The target is an NADP-dependent oxidoreductase domain-containing protein from Oryza.

Target sequence: MAVVVPEAVLRHGDARPMPAVGMGVAEYPSTPERTRDAVLAALEVGFRHFDTASLYRTEAPLGEAIAEATRRGLLASREEAFVTTKLWCSRPSGKAYGTNLQMEYVDLYLIHWPISVKPGPMVFPVKKEDVVPFDFGGVWRAMEECHRVGLAKAIGVSNFTTKHLDKQLAVATILPAVNQVN

Starting minibinder: MTEEEMIEGFRQFLEILIDRFPDEDNQSEVIDGYKAVFQYKEGDEYGIATIYRNGVEVARVRVRRPQ

Predicted complex (target, then binder):
Amino acid sequence: MAVVVPEAVLRHGDARPMPAVGMGVAEYPSTPERTRDAVLAALEVGFRHFDTASLYRTEAPLGEAIAEATRRGLLASREEAFVTTKLWCSRPSGKAYGTNLQMEYVDLYLIHWPISVKPGPMVFPVKKEDVVPFDFGGVWRAMEECHRVGLAKAIGVSNFTTKHLDKQLAVATILPAVNQVN
Amino acid sequence: MTEEEMIEGFRQFLEILIDRFPDEDNQSEVIDGYKAVFQYKEGDEYGIATIYRNGVEVARVRVRRPQ
């Protein structure tokens, strides 16, 4: 018996409708191998939306699982999966970003938090003294470039307050598709 | 990172949330199989981070809020 998963049409960008039921690829399991196997199991039971982030360090095993599912014929193509990942505050503004998913594109790419830090290699912990005012323009222009070059079908934000959204909308050429709360 | 270092990292993130997101009250984040649930409601004396590993609480830390 087939189960129909509800989908949401994102108002902005070129992403396919987003499956409403998704798997967060962050809290389980603690190793790349366990992550890959968990994603494959989720695909077998019908999950088609996967939510990761560079911070979670689960991009690589997620990408591997989707590639393997495609090779097995569990997925007809990459397009059958909806993949969300997120930009961490340690990445510099003004450049198109990349992921560790080993995919040509993601369906949805989000600013993880409206936090900016001084330039440097730090991912975590984020030190309070390194935090600077969030660079709404610079970060969003880099996200818009990711969309323009085809790395992201849709772009959005996460953990933005109403005040953050007002400022972001004031400088955006491409409007954020979503504001996702973690 | 060690568990102790991870716990301290989440405590510092709670400080950032208190300082930069004063109108918010609950959020969470996940790193390397750890999950932190942050509770820092305006009016509370302390913000709290409760840190889990594999669904089990491994630490709870506090940061005093500006009054």

Every structure and binding outcome here is computed, and none is measured by experiment.

With Phe21Tyr, the binder's engagement with the target likely fades. Phe21, in a binder loop, rests against the target's Trp113, Pro114, Ile115 and His164. Tyrosine adds a hydrogen bond to the Pro114 backbone but loses Trp113, and the binder's Met1 leaves the target's Phe124. The new bond may not repay the lost packing.

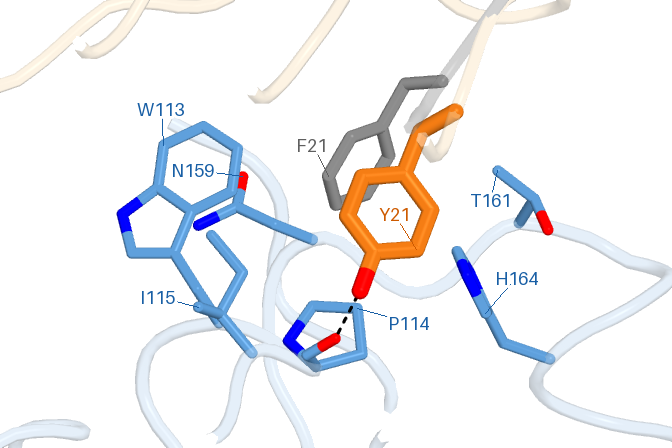
Phe21Tyr near the target's Trp113, Pro114, Ile115 and His164, with the old side chain in gray, the new one in orange and target residues in blue. The close-ups each come from a single predicted structure, whose polar contacts are dashed; some don't hold up in repeat predictions, and the text doesn't count them.

Asp23Glu with Glu29Arg gives a much worse predicted binder. In the baseline, the best design so far, loop residue Asp23 forms a salt bridge with the target's Lys163. Glu29, on the first strand, lies against the target's Leu55 and His112 and hydrogen-bonds to His112 and Trp113. The variant has no reliable placement on the target. Charge reversal is the more drastic change, but this pair cannot separate the two effects.

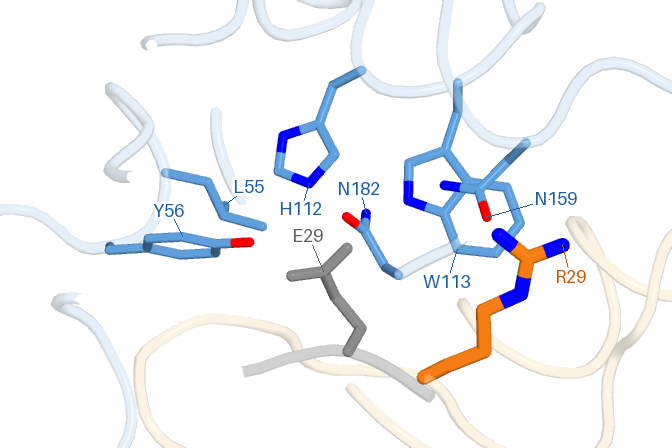
Glu29Arg, overlaid on the earlier design's pose, near the target's Leu55, His112 and Trp113.

Comparing Glu29Arg alone with the baseline, predicted binding strongly favors the baseline. Again no dependable pose emerges, so this mutation is enough to cause the loss. Glutamate accepts hydrogen bonds, whereas the longer, positive arginine donates them and probably cannot serve the target's His112 and Trp113 in the same way.

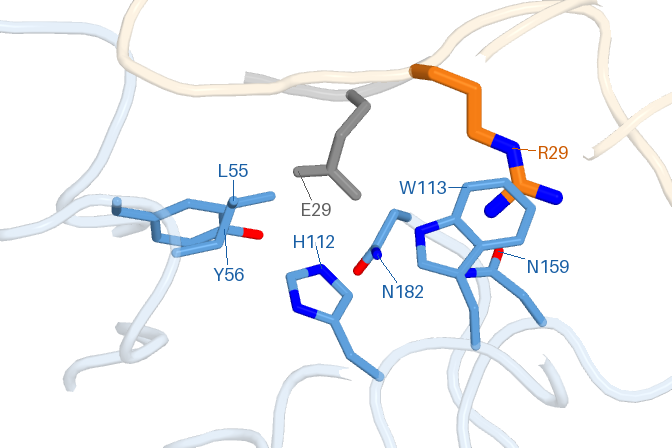
Glu29Arg alone, overlaid on the earlier pose, beside the target's Leu55, His112 and Trp113.

In the predictions, Glu29Val with Gly33Leu appears to compromise binding severely. The binder's position becomes uncertain. Valine cannot make the side-chain hydrogen bonds of Glu29, which fits a need for an acceptor there. However, Gly33, which has no lasting target contact, sits in a loop that leucine could strain, so either mutation may contribute.

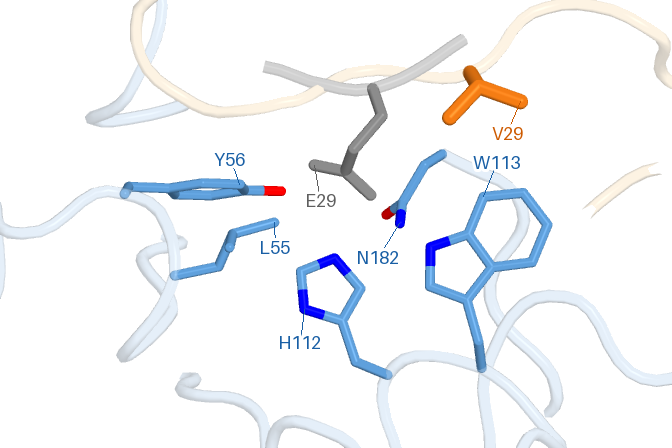
Glu29Val, overlaid on the earlier pose, near the target's Leu55, His112 and Trp113.

The Arg53Ser variant's hold on the target likely weakens. Position 53 is on the binder's third strand, and neither side chain touches the target consistently. The contacts do not explain this result.

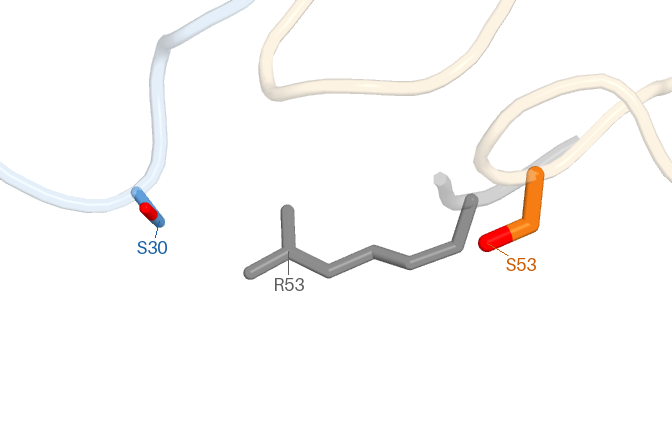
Arg53Ser, with the target's Ser30.

Phe13Tyr with Leu17Met yields a far poorer binder by prediction. Both positions lie on the binder's first helix, where Phe13 nestles against the target's Trp88, Trp113 and Ile115, and Leu17 meets Trp113. The variant cannot be placed with confidence. A hydroxyl may be costly in this nonpolar patch, or flexible methionine may fit less well than leucine.

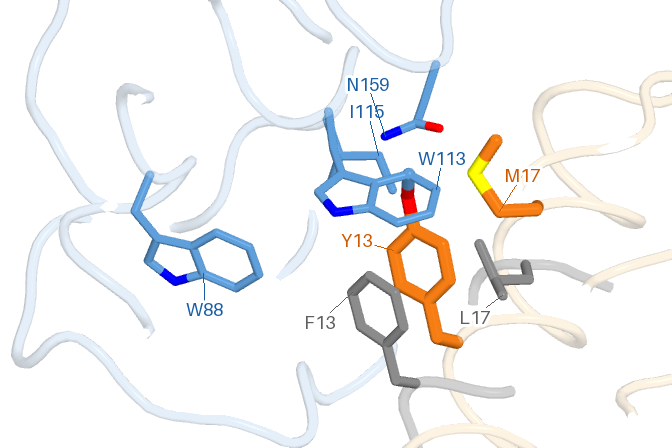
Phe13Tyr and Leu17Met, with the target's Trp88, Trp113, Ile115 and Asn159.

Between Ile31Val and the baseline, the predicted advantage goes to the variant. This first-strand position touches the target's Leu55 and Phe124 both before and after, so the contacts offer no clear reason. Valine keeps the branched, nonpolar character that suits a strand and, being one carbon smaller, may fit more comfortably. Ile31Val enters the baseline.

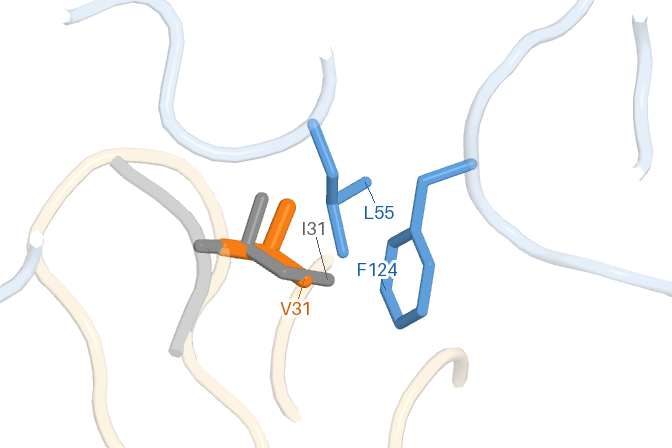
Ile31Val beside the target's Leu55 and Phe124.

Phe13Trp with Gln27Ala appears to boost modelled binding. Tryptophan keeps the contacts with the target's Trp88, Trp113 and Ile115 and extends to Val126. On the first strand, Gln27 leaned on the target's Trp113, which alanine only grazes. The larger ring plausibly covers more nonpolar surface, and alanine may make room, but neither can be credited alone. Both are carried forward.

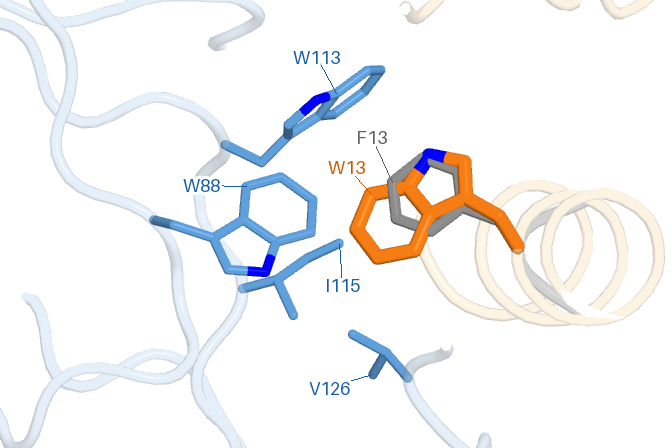
Phe13Trp among the target's Trp88, Trp113, Ile115 and Val126.

With Phe21Tyr and Asn26Asp, engagement likely falls sharply. This time Tyr21 keeps the target's Trp113, Pro114 and His164, exchanges Ile115 for Thr161, and hydrogen-bonds to the Asn159 backbone. The binder's Arg20 loses both its packing and its hydrogen bond with the target's Val131. Strand position 26 makes no stable contact in either form, though its added charge could matter. Tyrosine at 21 again finds a backbone partner in a variant that fares worse, so a new hydrogen bond is no guarantee of progress.

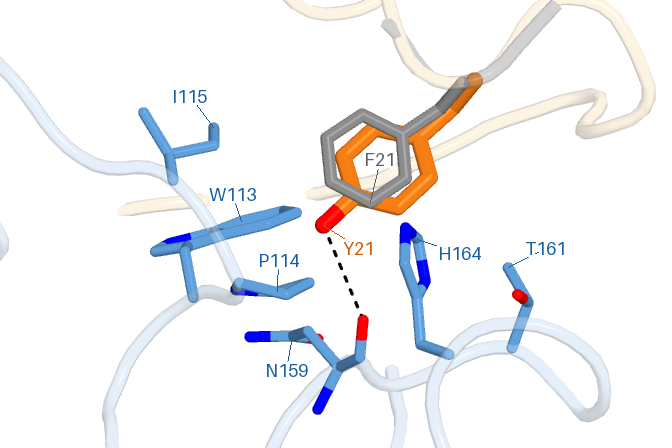
Phe21Tyr with the target's Trp113, Pro114, Ile115, Asn159, Thr161 and His164.

Glu4Ala with Asp25Leu makes a better predicted binder. Neither position, on the first helix and first strand respectively, holds a target contact before or after. Elsewhere, the binder's Ile16 gains the target's Ile115, Asp19 turns its packing on the target's Lys128 into a salt bridge, and Arg20 moves its hydrogen bond from the target's Val131 backbone to that of Pro114. The binder's Met1 leaves the target's Phe124. The effect seems indirect, perhaps through reduced negative charge or a better-settled fold. Both mutations join the baseline.

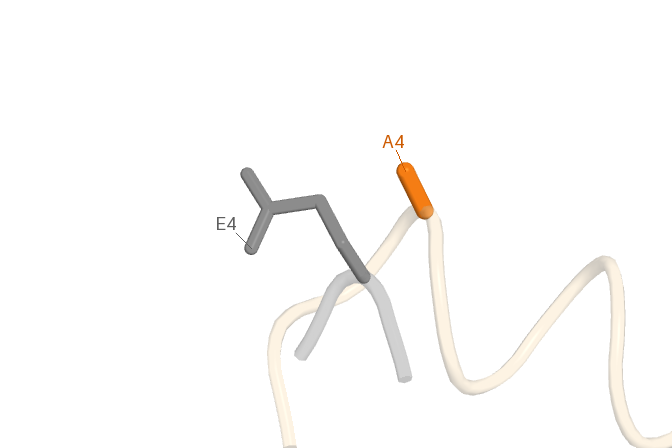
Glu4Ala, with no target residue close enough to be drawn.

Against Val30Ile with Val31Asp, the baseline has a large predicted advantage. On the binder's first strand, Val30 touches the target's Ala26, and Val31 its Leu55 and Phe124. The variant has no trustworthy pose. Burying aspartate's charge against leucine and phenylalanine is the likelier problem, although the pair does not isolate it.

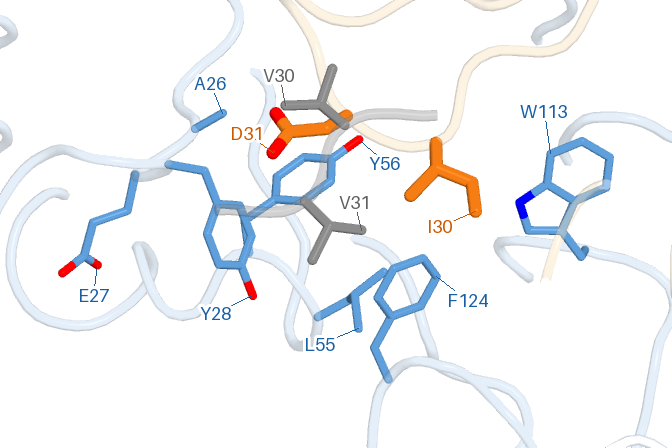
Val30Ile and Val31Asp near target residues including Ala26, Leu55 and Phe124.

Leu17Phe with Ala27Met appears to damage predicted binding badly. Both binder positions keep the target's Trp113, while Phe17 adds Ile115 and Met27 adds Asn159. Their neighbors shift, however. The binder's Trp13 and Ile16 lose the target's Ile115, Trp13 picks up Leu55 and Pro125, and Met1 trades Pro125 for Phe124. The larger side chains may crowd the area around the target's Trp113 and displace packing that already worked.

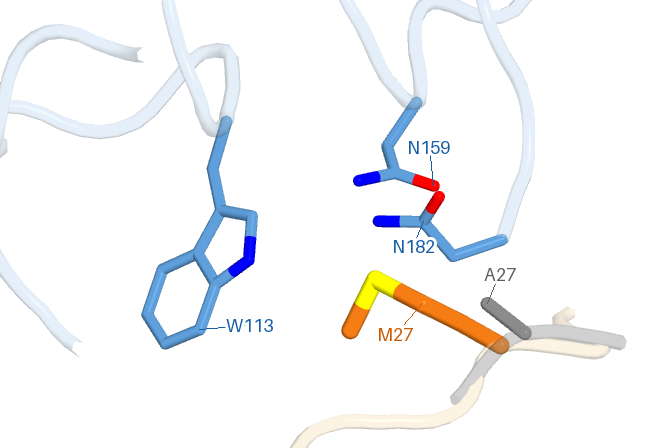
Ala27Met near the target's Trp113, Asn159 and Asn182.

With Asp23Glu and Val30Ile, engagement likely remains steady. Glu23 preserves the salt bridge to the target's Lys163, Ile30 still meets its Ala26, and the binder's Arg20 adds a hydrogen bond involving backbone with the target's His164. Both conservative changes seem tolerated, which strengthens the case that Val31Asp caused the earlier loss. The baseline is unchanged.

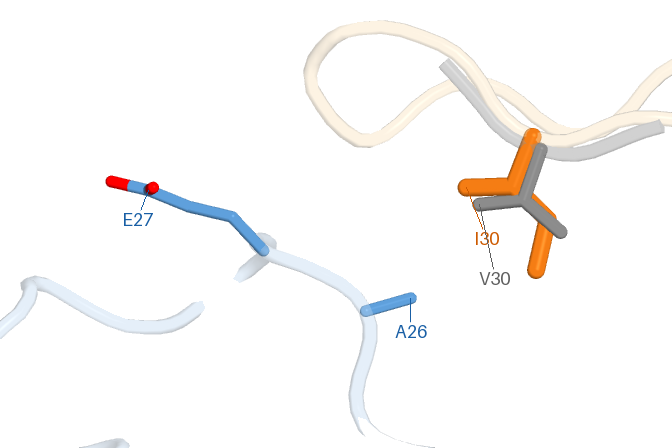
Val30Ile beside the target's Ala26 and Glu27.

Asp23Trp produces a weaker binder in the model. The salt bridge with the target's Lys163 disappears, and tryptophan merely brushes that lysine. The binder's Phe21 also loses a contact with the target's Asn159. Since glutamate was tolerated here, negative charge seems to matter more than exact side-chain length.

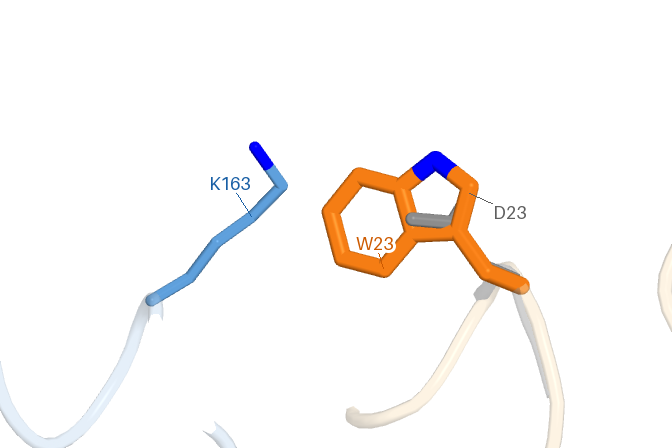
Asp23Trp beside the target's Lys163.

Asn26Gln with Lys35Ser roughly ties the baseline in predicted binding. Glutamine gives up the faint contact of Asn26 with the target's Asn182, and serine, on the second strand, loses the salt bridge from Lys35 to the target's Glu27. That bridge therefore seems to contribute little, unless the other mutation offsets its loss. Neither is kept.

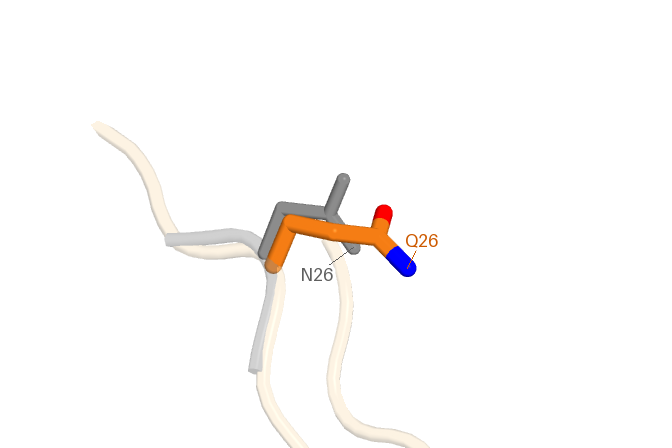
Asn26Gln, with no target residue near enough to show.

Ile16Met appears to reduce computed binding. From the first helix, Ile16 reaches the target's Ile115, Val126, Lys128 and Val131, whereas methionine retains only Ile115 and Val131. The binder's Gln12 gains the target's Pro125, but Met1 loses it, and Arg20 loses its hold on the target's Pro114 backbone and Ile115. Branched isoleucine probably fills this space better than a long, flexible chain.

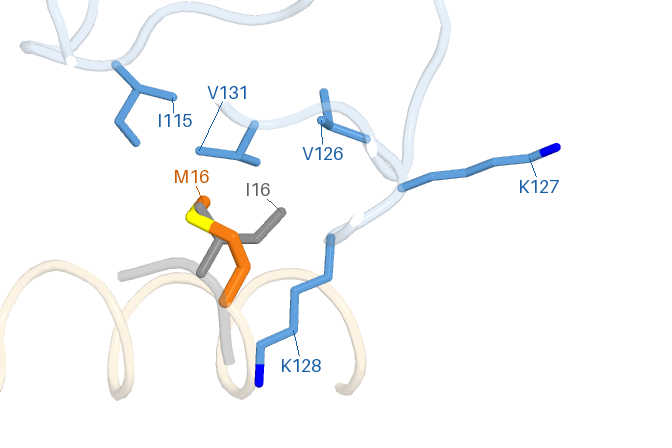
Ile16Met with the target's Ile115, Val126, Lys127, Lys128 and Val131.

The best design overall carries Glu4Ala, Phe13Trp, Asp25Leu, Gln27Ala and Ile31Val. It is predicted to bind far better than the starting design, and its interface is modelled with confidence.

Final sequence: MTEAEMIEGFRQWLEILIDRFPDELNASEVVDGYKAVFQYKEGDEYGIATIYRNGVEVARVRVRRPQ

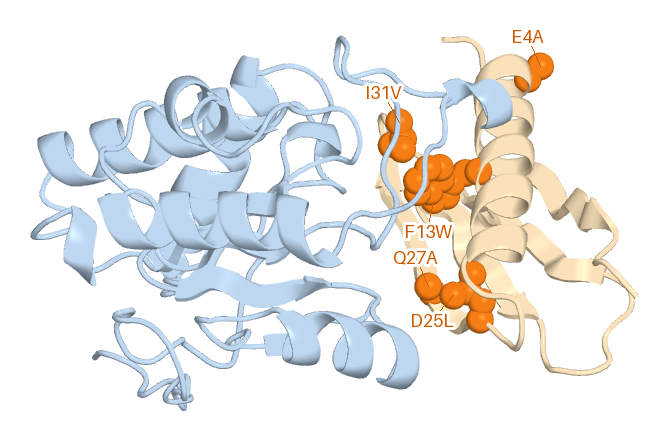
The whole final complex, with the target in pale blue, the binder in pale orange and side chains that differ from the start as orange spheres.

For this target, the predictions favor a closely fitted nonpolar surface around its Trp113 and Ile115. The binder supplies tryptophan at 13, which also reaches the target's Trp88, Cys89 and Val126, along with isoleucine at 16, leucine at 17 and phenylalanine at 21. Alanine at 27 accompanies the larger ring at 13. Valine at 31 suits the target's Leu55 and Phe124, and the binder's Met6 and Phe10 also cover Phe124, though they were never varied.

Among polar contacts, the predictions favor glutamate at binder position 29, hydrogen-bonded to the target's His112 and Trp113, and either acidic residue at 23, facing its Lys163. The final model also links the binder's Asp19 to the target's Lys128, Arg20 to the Pro114 backbone, and Ser28 to the Asn182 backbone, but these positions are untested. Away from the contacts, the predictions favor keeping Arg53 and pairing Ala4 with Leu25.

The changes to avoid, by the same predictions, are arginine at 29, tryptophan at 23, tyrosine at 21, methionine at 16 and probably a charge at 31. Enlarging 17 and 27 together is also disfavored, as are Phe13Tyr with Leu17Met and Glu29Val with Gly33Leu. An added contact appears to be worth little when it displaces packing that already fits.